The target is an Allergen V5/Tpx-1 family protein from Streptomyces, possibly a single domain of it. The binder is a nanobody, numbered sequentially along its chain rather than by an antibody scheme.

Target sequence: MVEASAAPAAPQAAGALPAAQAKVLELVNQARAAAGCPALTANEKLTKAAQDHSADMAAHRNMSHTGSDGSDAGQRITRAGYQWRTYGENVAYGYSTPEQVMEGWMNSPGHKRNILDCSYKEIGIGLAQPGQYWTQDFGATR

Starting nanobody: QVQLVETGGGLVQPGGSLRLSCTASGFTSRIAFMTWYRQAPGKQRELVAVIFYDGSFINYTDSVRGRFTISRDNTKNMVYLQMNSLKPEDTAVYYCNVIFYDSWGQGTQVTVSS

The predicted pose of the binder on its target:
Amino acid sequence: MVEASAAPAAPQAAGALPAAQAKVLELVNQARAAAGCPALTANEKLTKAAQDHSADMAAHRNMSHTGSDGSDAGQRITRAGYQWRTYGENVAYGYSTPEQVMEGWMNSPGHKRNILDCSYKEIGIGLAQPGQYWTQDFGATR
Amino acid sequence: QVQLVETGGGLVQPGGSLRLSCTASGFTSRIAFMTWYRQAPGKQRELVAVIFYDGSFINYTDSVRGRFTISRDNTKNMVYLQMNSLKPEDTAVYYCNVIFYDSWGQGTQVTVSS
Repeated sequence: MVEASAAPAAPQAAGALPAAQAKVLELVNQARAAAGCPALTANEKLTKAAQDHSADMAAHRNMSHTGSDGSDAGQRITRAGYQWRTYGENVAYGYSTPEQVMEGWMNSPGHKRNILDCSYKEIGIGLAQPGQYWTQDFGATR
Repeated sequence: QVQLVETGGGLVQPGGSLRLSCTASGFTSRIAFMTWYRQAPGKQRELVAVIFYDGSFINYTDSVRGRFTISRDNTKNMVYLQMNSLKPEDTAVYYCNVIFYDSWGQGTQVTVSS
């Protein structure tokens, strides 16, 4: 029997992200501070949605806002228990470092718009192997 | 390897002007944000100005708003800071930075004194 390596645990307590995702949060908040937006805080429900979607994209080698089950980001975020008033999602693959993926997103107008939307309050960040599949799920609650 | 080179500093009287330049090199992708920071002796480095690569967003710290103008030349990966109506409080080492970048150049000294 091949022993499966443990995937990162279910979403950790608020502010307790794995090192790569914690760095993405830091860089997001650097960009937001430069733009005059409030800092985002990590949210465990958004993190679960983001991590599950990264894992789904990696398992299927398919970067998309549509999950393999046909779900969109709002459905995944709702399924994770987040009562959103507004949400957004960025995805990427193939970037080896938090800095590289953040530069890629900030050079894309649509992705940049999500990161710099001052109406968001919270974020979840996922990363899955193989292939370096990244997800950012942004939100504000009702 | 990424390099940031600041130029254009100097000694100027209150009310004078200077134009700072910064060249960013060694990047393999388009630089999204370019920024100016400054650090006065004994103080923390503070953000001065920021500009997006397409010019869609420009912001300044309150103490320089209306006196400083940031601009960039994307074909050369250069950023500029036009500093007008300089005050002794503007005395600092000025650094350019590419957002998300952990390394800093030498900076360029600006001294405003009579």

The site on the target is almost entirely helical. One part runs from Leu27 and Gln30 through the small side chains of Ala31, Ala33, Ala34 and Ala35 to Gly36 in a loop. The other mixes hydrophobic Met102, Met106 and Leu116 with polar Glu99, Glu103, Asn107 and Lys112.

All structures here are models, and the effects on binding are computed estimates that no experiment has tested. Each step makes one swap in the reference, the best design up to that point.

The first step is I99L in the binder's CDR3, where Ile99 rests against the target's Gln30 and Ala31. If this swap is made, the binder is predicted to bind worse. The variant has no reliable modelled position on the target, so contacts cannot explain why moving a side-chain branch matters. Ile99 stays.

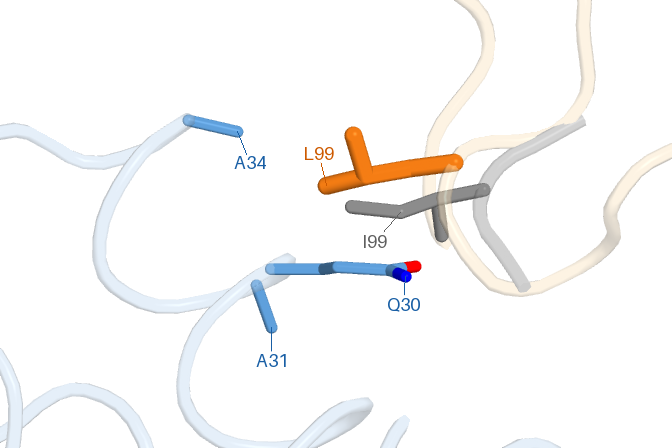
I99L laid onto the reference pose near target Gln30, Ala31 and Ala34, with the old side chain gray, the new one orange and target residues blue. These views use one predicted model apiece and draw its polar contacts as dashes; some don't hold up in repeat predictions, and the text doesn't count them.

I99F puts an aromatic ring at the same position, facing the target's Gln30 and Ala31. Under this swap, predicted binding is worse. Again the pose is uncertain. A rigid ring may be awkward so close to the helix, but that is an inference, and the reference is unchanged.

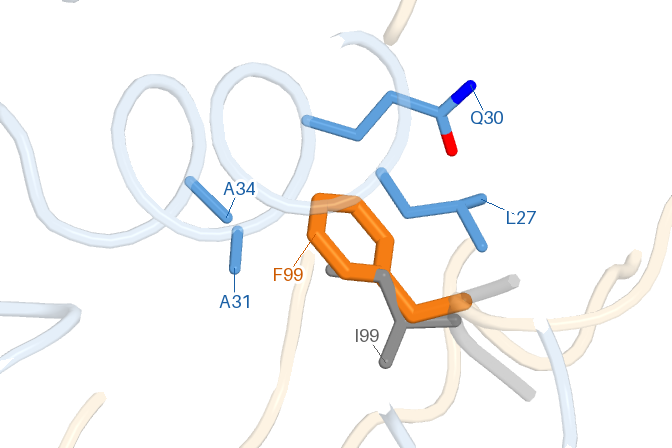
I99F beside target Leu27, Gln30, Ala31 and Ala34.

F52Y adds a hydroxyl to a CDR2 ring that touches the target's Met106, Lys112 and Leu116. The binder carrying it is predicted to outperform the reference. Tyr52 hydrogen-bonds to the backbone of Met106 and still lies against Lys112, while the binder's Phe33 takes up the contact with Leu116 and leaves target Ala31. Tyrosine probably suits this spot because it keeps the ring while reaching a polar backbone partner. F52Y enters the reference.

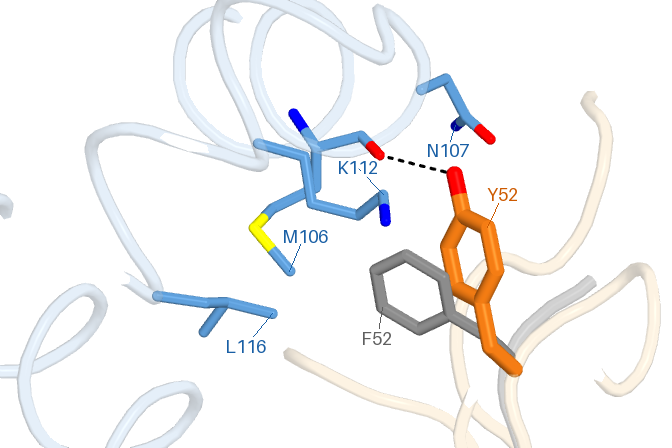
F52Y with target Met106, Asn107, Lys112 and Leu116.

Next comes F100I in CDR3. The binder's Phe100 spans both parts of the site, touching target Leu27, Ala31, Met102, Glu103 and Met106. For predicted binding, this swap is very harmful. No dependable pose emerges. Isoleucine is hydrophobic too, but probably lacks the reach and flat face to cover that surface. Phe100 is retained.

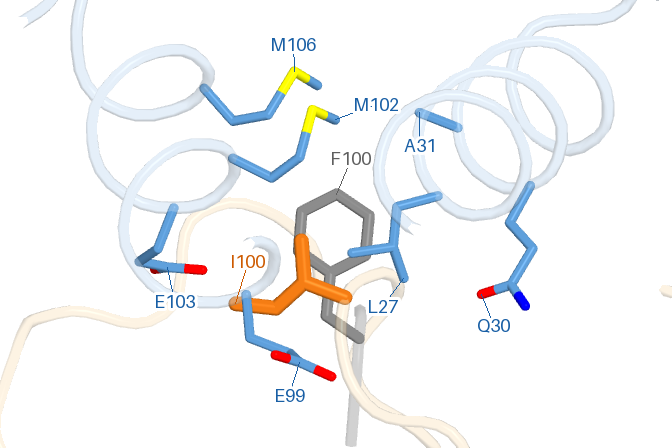
F100I among target Leu27, Gln30, Ala31, Glu99, Met102, Glu103 and Met106.

N59W enlarges a CDR2 residue that only grazes the target's Ala34, Ala35 and Gly36. Put simply, the swap is expected to make the binder stick much less tightly. The model cannot place the variant with confidence. There may be too little room for an indole where the target's helix ends, so a light contact need not signal space to fill. Asn59 remains.

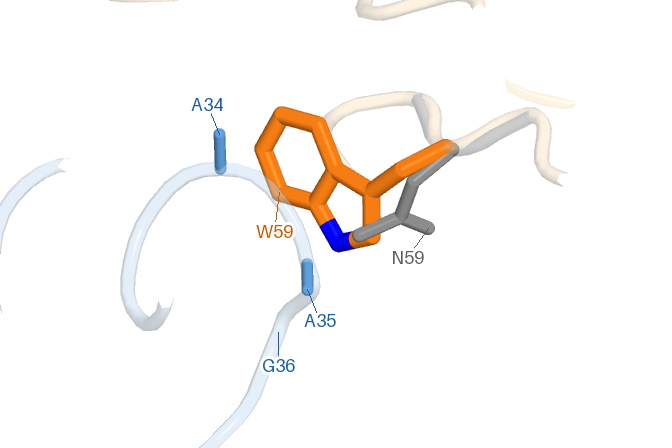
N59W laid onto the reference pose by target Ala34, Ala35 and Gly36.

R30P alters CDR1, where the binder's Arg30 makes a backbone hydrogen bond to target Asn107. If proline goes in, the binder is predicted to bind far worse, and its placement becomes unclear. Proline has no backbone NH and restricts the shape of a loop, either of which could disturb this contact. The swap is dropped.

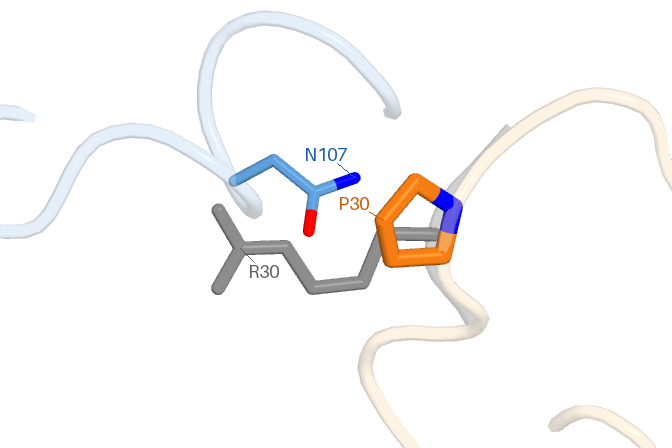
R30P laid onto the reference pose next to target Asn107.

Y52Q replaces the binder's tyrosine, which bonds to the backbone of target Met106 and leans on Lys112. Under this swap, computed binding is much worse. There is no trustworthy pose to inspect. Glutamine can form hydrogen bonds, yet both aromatic residues fare better here, suggesting that the ring's packing and reach matter alongside polarity. Tyr52 is kept.

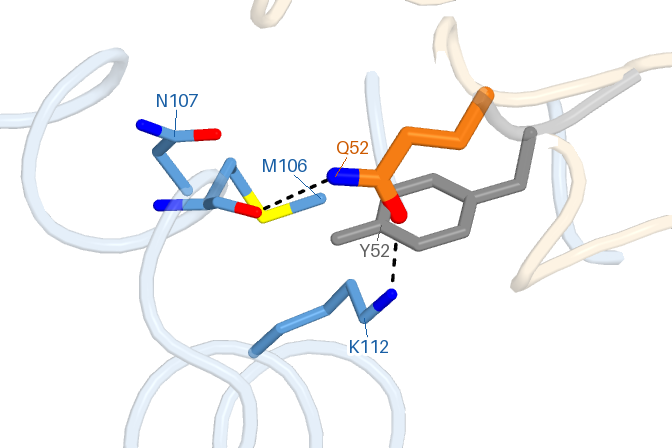
Y52Q with target Met106, Asn107 and Lys112.

I99L is now tried with Tyr52 in place, a setting in which the binder's Ile99 touches only target Ala31. This variant is predicted to outperform the reference. Leu99 reaches both Gln30 and Ala31 on the target. Elsewhere, the binder's Ala32 gains a backbone hydrogen bond to Glu103 and its Phe33 meets Lys112, while its Phe100 loses touch with Glu103.

The same swap was unfavorable in the starting design, which differs only at position 52. Perhaps Tyr52 seats the binder in a way that suits leucine's shape. I99L is carried forward.

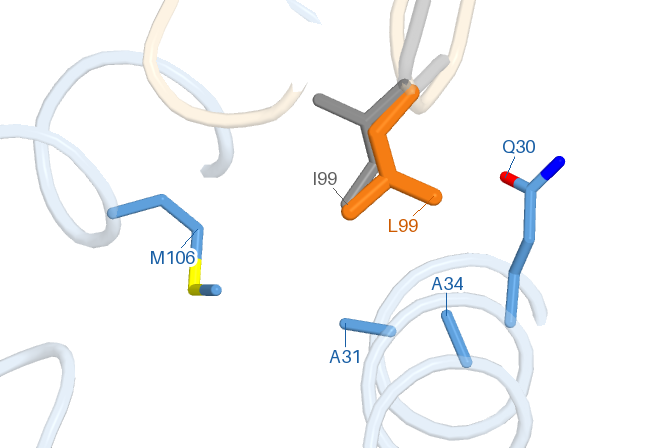
I99L beside target Gln30, Ala31, Ala34 and Met106.

F57I removes a CDR2 ring that contacts the target's Ala35 and Leu116. For predicted binding, this swap is highly beneficial. Ile57 keeps only the Ala35 contact, but the rest of the interface shifts. The binder's Phe33 gains target Ala31 and Ala34 while leaving Lys112, and its Phe100 regains Glu103. The binder's Ala32 parts from target Met106, and its Leu47 from target Ala34.

A smaller side chain may let the other rings settle more closely against the helices, a benefit that the local contacts alone would not suggest. F57I joins the reference.

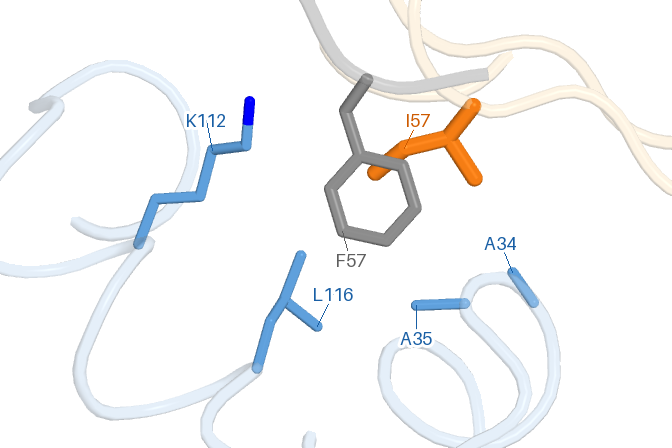
F57I with target Ala34, Ala35, Lys112 and Leu116.

F100Y adds a hydroxyl to the binder ring that lies against target Leu27, Ala31, Met102, Glu103 and Met106. The swap is expected to make the binder stick far less tightly. Tyr100 keeps Leu27 and Met102 and picks up Gln30, but loses Ala31, Glu103 and Met106. The binder's Tyr101 also leaves target Glu99. Unlike at position 52, the hydroxyl finds no modelled hydrogen bond, and it may push the ring out of a snug, largely hydrophobic seat. Phe100 stays.

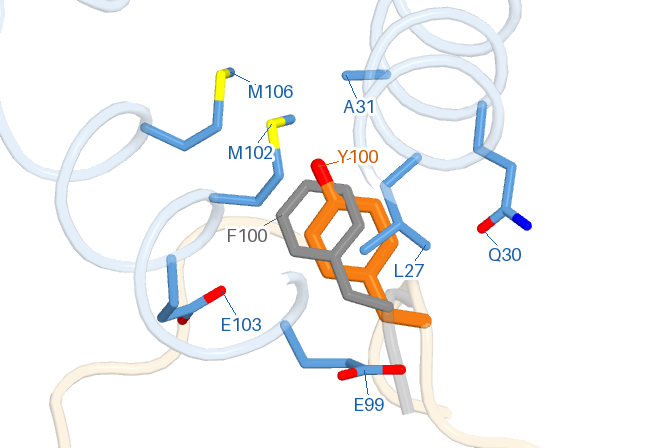
F100Y among target Leu27, Gln30, Ala31, Glu99, Met102, Glu103 and Met106.

F100I returns in the current reference, where the binder's Phe100 has those same target partners. If the swap is made here, the binder is predicted to bind far worse. Once more the pose is unresolved. The intervening swaps do not appear to relieve the need for the ring, and the reference stands.

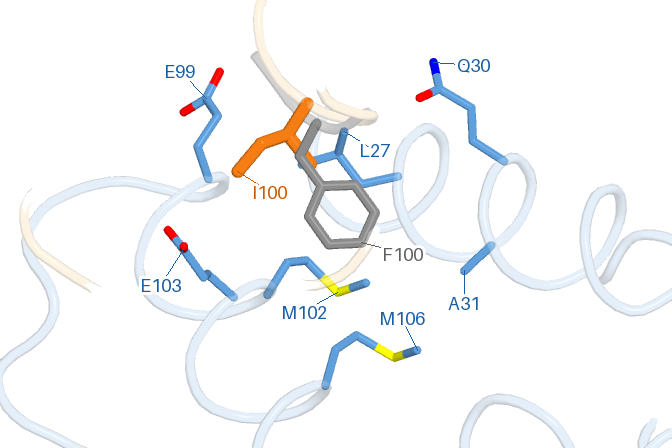
F100I in the updated binder, with target Leu27, Gln30, Ala31, Glu99, Met102, Glu103 and Met106.

I31N makes a CDR1 residue polar; the binder's Ile31 only brushes target Glu103. Under this swap, predicted binding is much worse. The variant cannot be placed reliably, and so faint a contact does not explain the loss. Ile31 may instead help hold CDR1 in shape, and it is retained.

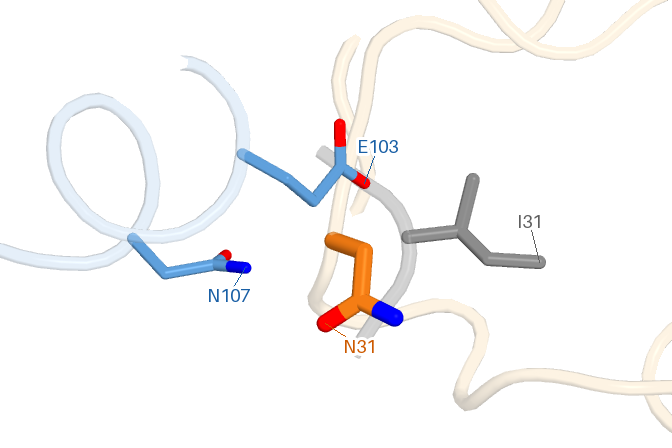
I31N laid onto the reference pose near target Glu103 and Asn107.

V98D puts a negative charge in CDR3, where the binder's Val98 makes marginal contact with target Glu103. The binder carrying it is predicted to outperform the reference. Asp98 sits near the like charge of Glu103, which would ordinarily be unfavorable, and the binder's Ala32 regains target Met106. A small loop adjustment could be responsible, but the contacts do not clearly account for the gain. V98D is adopted.

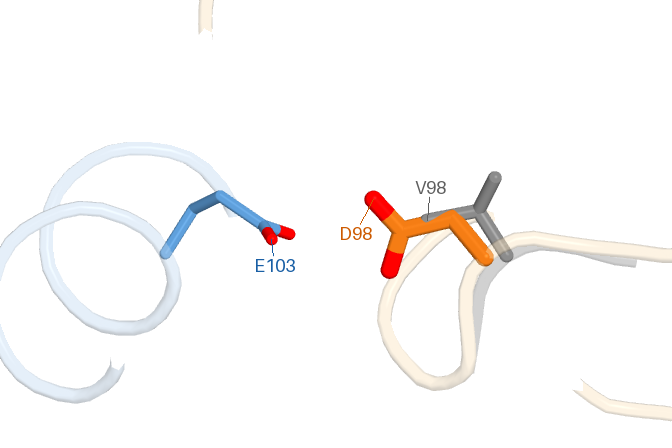
V98D next to target Glu103.

F100V shrinks the binder side chain that touches target Leu27, Ala31, Met102, Glu103 and Met106. For predicted binding, the swap is very harmful. Val100 holds on to Leu27 and Glu103 but reaches neither methionine. The binder's Leu99 picks up target Ala31, apparently too little to make up for the uncovered hydrophobic surface. The ring stays.

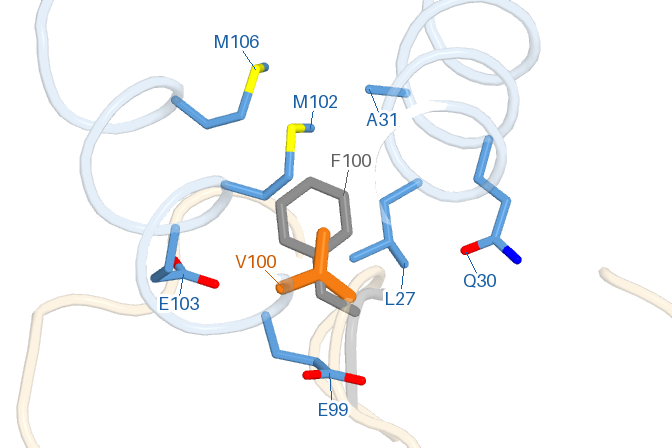
F100V among target Leu27, Gln30, Ala31, Glu99, Met102, Glu103 and Met106.

L99Q places an amide where the binder's Leu99 rests on target Gln30. This swap is expected to make the binder stick much less tightly, and it leaves the pose in doubt. Two glutamines could in principle hydrogen-bond, but the position seems to prefer an aliphatic side chain, with the better shape depending on the rest of the binder. Leu99 is kept.

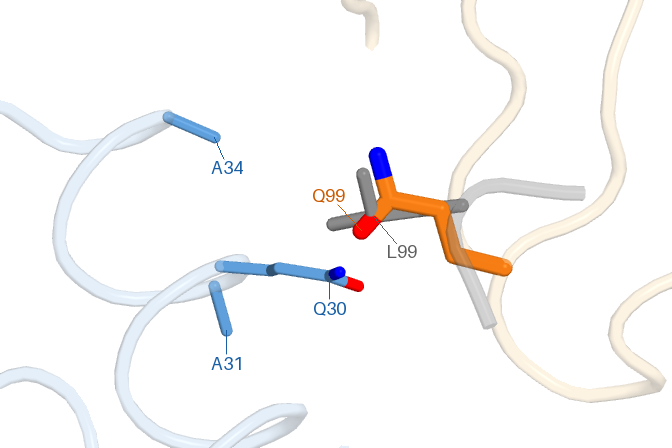
L99Q laid onto the reference pose by target Gln30, Ala31 and Ala34.

F100L offers a flexible hydrophobic side chain in place of the ring's contacts with target Leu27, Ala31, Met102, Glu103 and Met106. If it is made, the binder is predicted to bind far worse. Leu100 keeps Leu27, Met102 and Glu103 but misses Ala31 and Met106. The binder's Tyr101 gains target Glu103, while its Arg30 loses a hydrogen bond to Asn107. Leucine probably cannot fill the space as the flat ring does, and the swap is set aside.

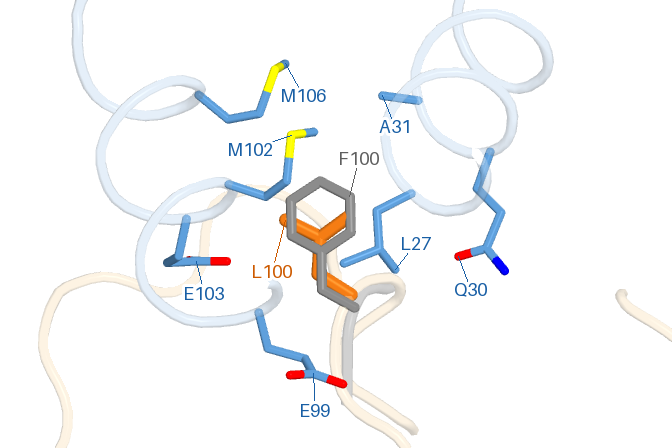
F100L among target Leu27, Gln30, Ala31, Glu99, Met102, Glu103 and Met106.

The best design overall carries F52Y, F57I, V98D and I99L. It is predicted to bind far better than the starting nanobody, with a confidently modelled interface.

Final nanobody: QVQLVETGGGLVQPGGSLRLSCTASGFTSRIAFMTWYRQAPGKQRELVAVIYYDGSIINYTDSVRGRFTISRDNTKNMVYLQMNSLKPEDTAVYYCNDLFYDSWGQGTQVTVSS

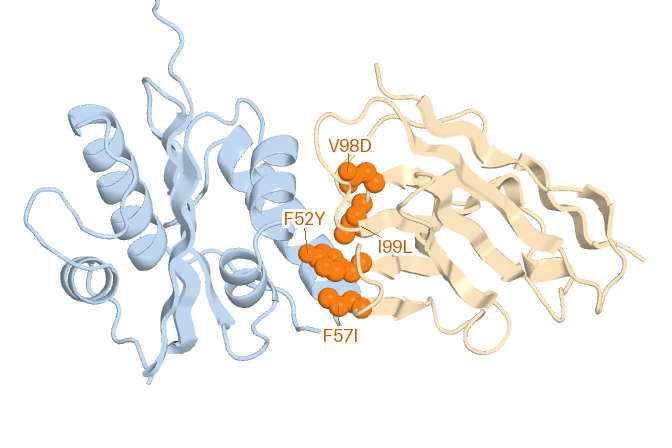
The whole final complex, with the target pale blue, the binder pale orange and the side chains that differ from the start as orange spheres.

Against this target, the predictions favor phenylalanine at binder position 100, bridging the target's Leu27 and Ala31 to its Met102, Glu103 and Met106. At binder position 52 they favor tyrosine, whose ring meets Lys112 and whose hydroxyl can reach the Met106 backbone. Along the alanine-rich helix they prefer moderate aliphatic side chains: the binder's Ile57 against target Ala35 and, with Tyr52 present, its Leu99 against target Gln30. The binder's Asp98 is also favored, though for no clear reason.

The binder's Phe33, Val50 and Ala32 are never varied, but in the model they cover target Ala31, Ala34 and Met106. Hydrogen bonds complete the interface, from binder Arg30 to target Asn107, Ala32 to Glu103 and Asn59 to the Ala34 backbone.

On the binder, the predictions argue against an aliphatic residue or tyrosine at 100, glutamine at 52 or 99, rings at 57 or 99, tryptophan at 59, proline at 30 and asparagine at 31.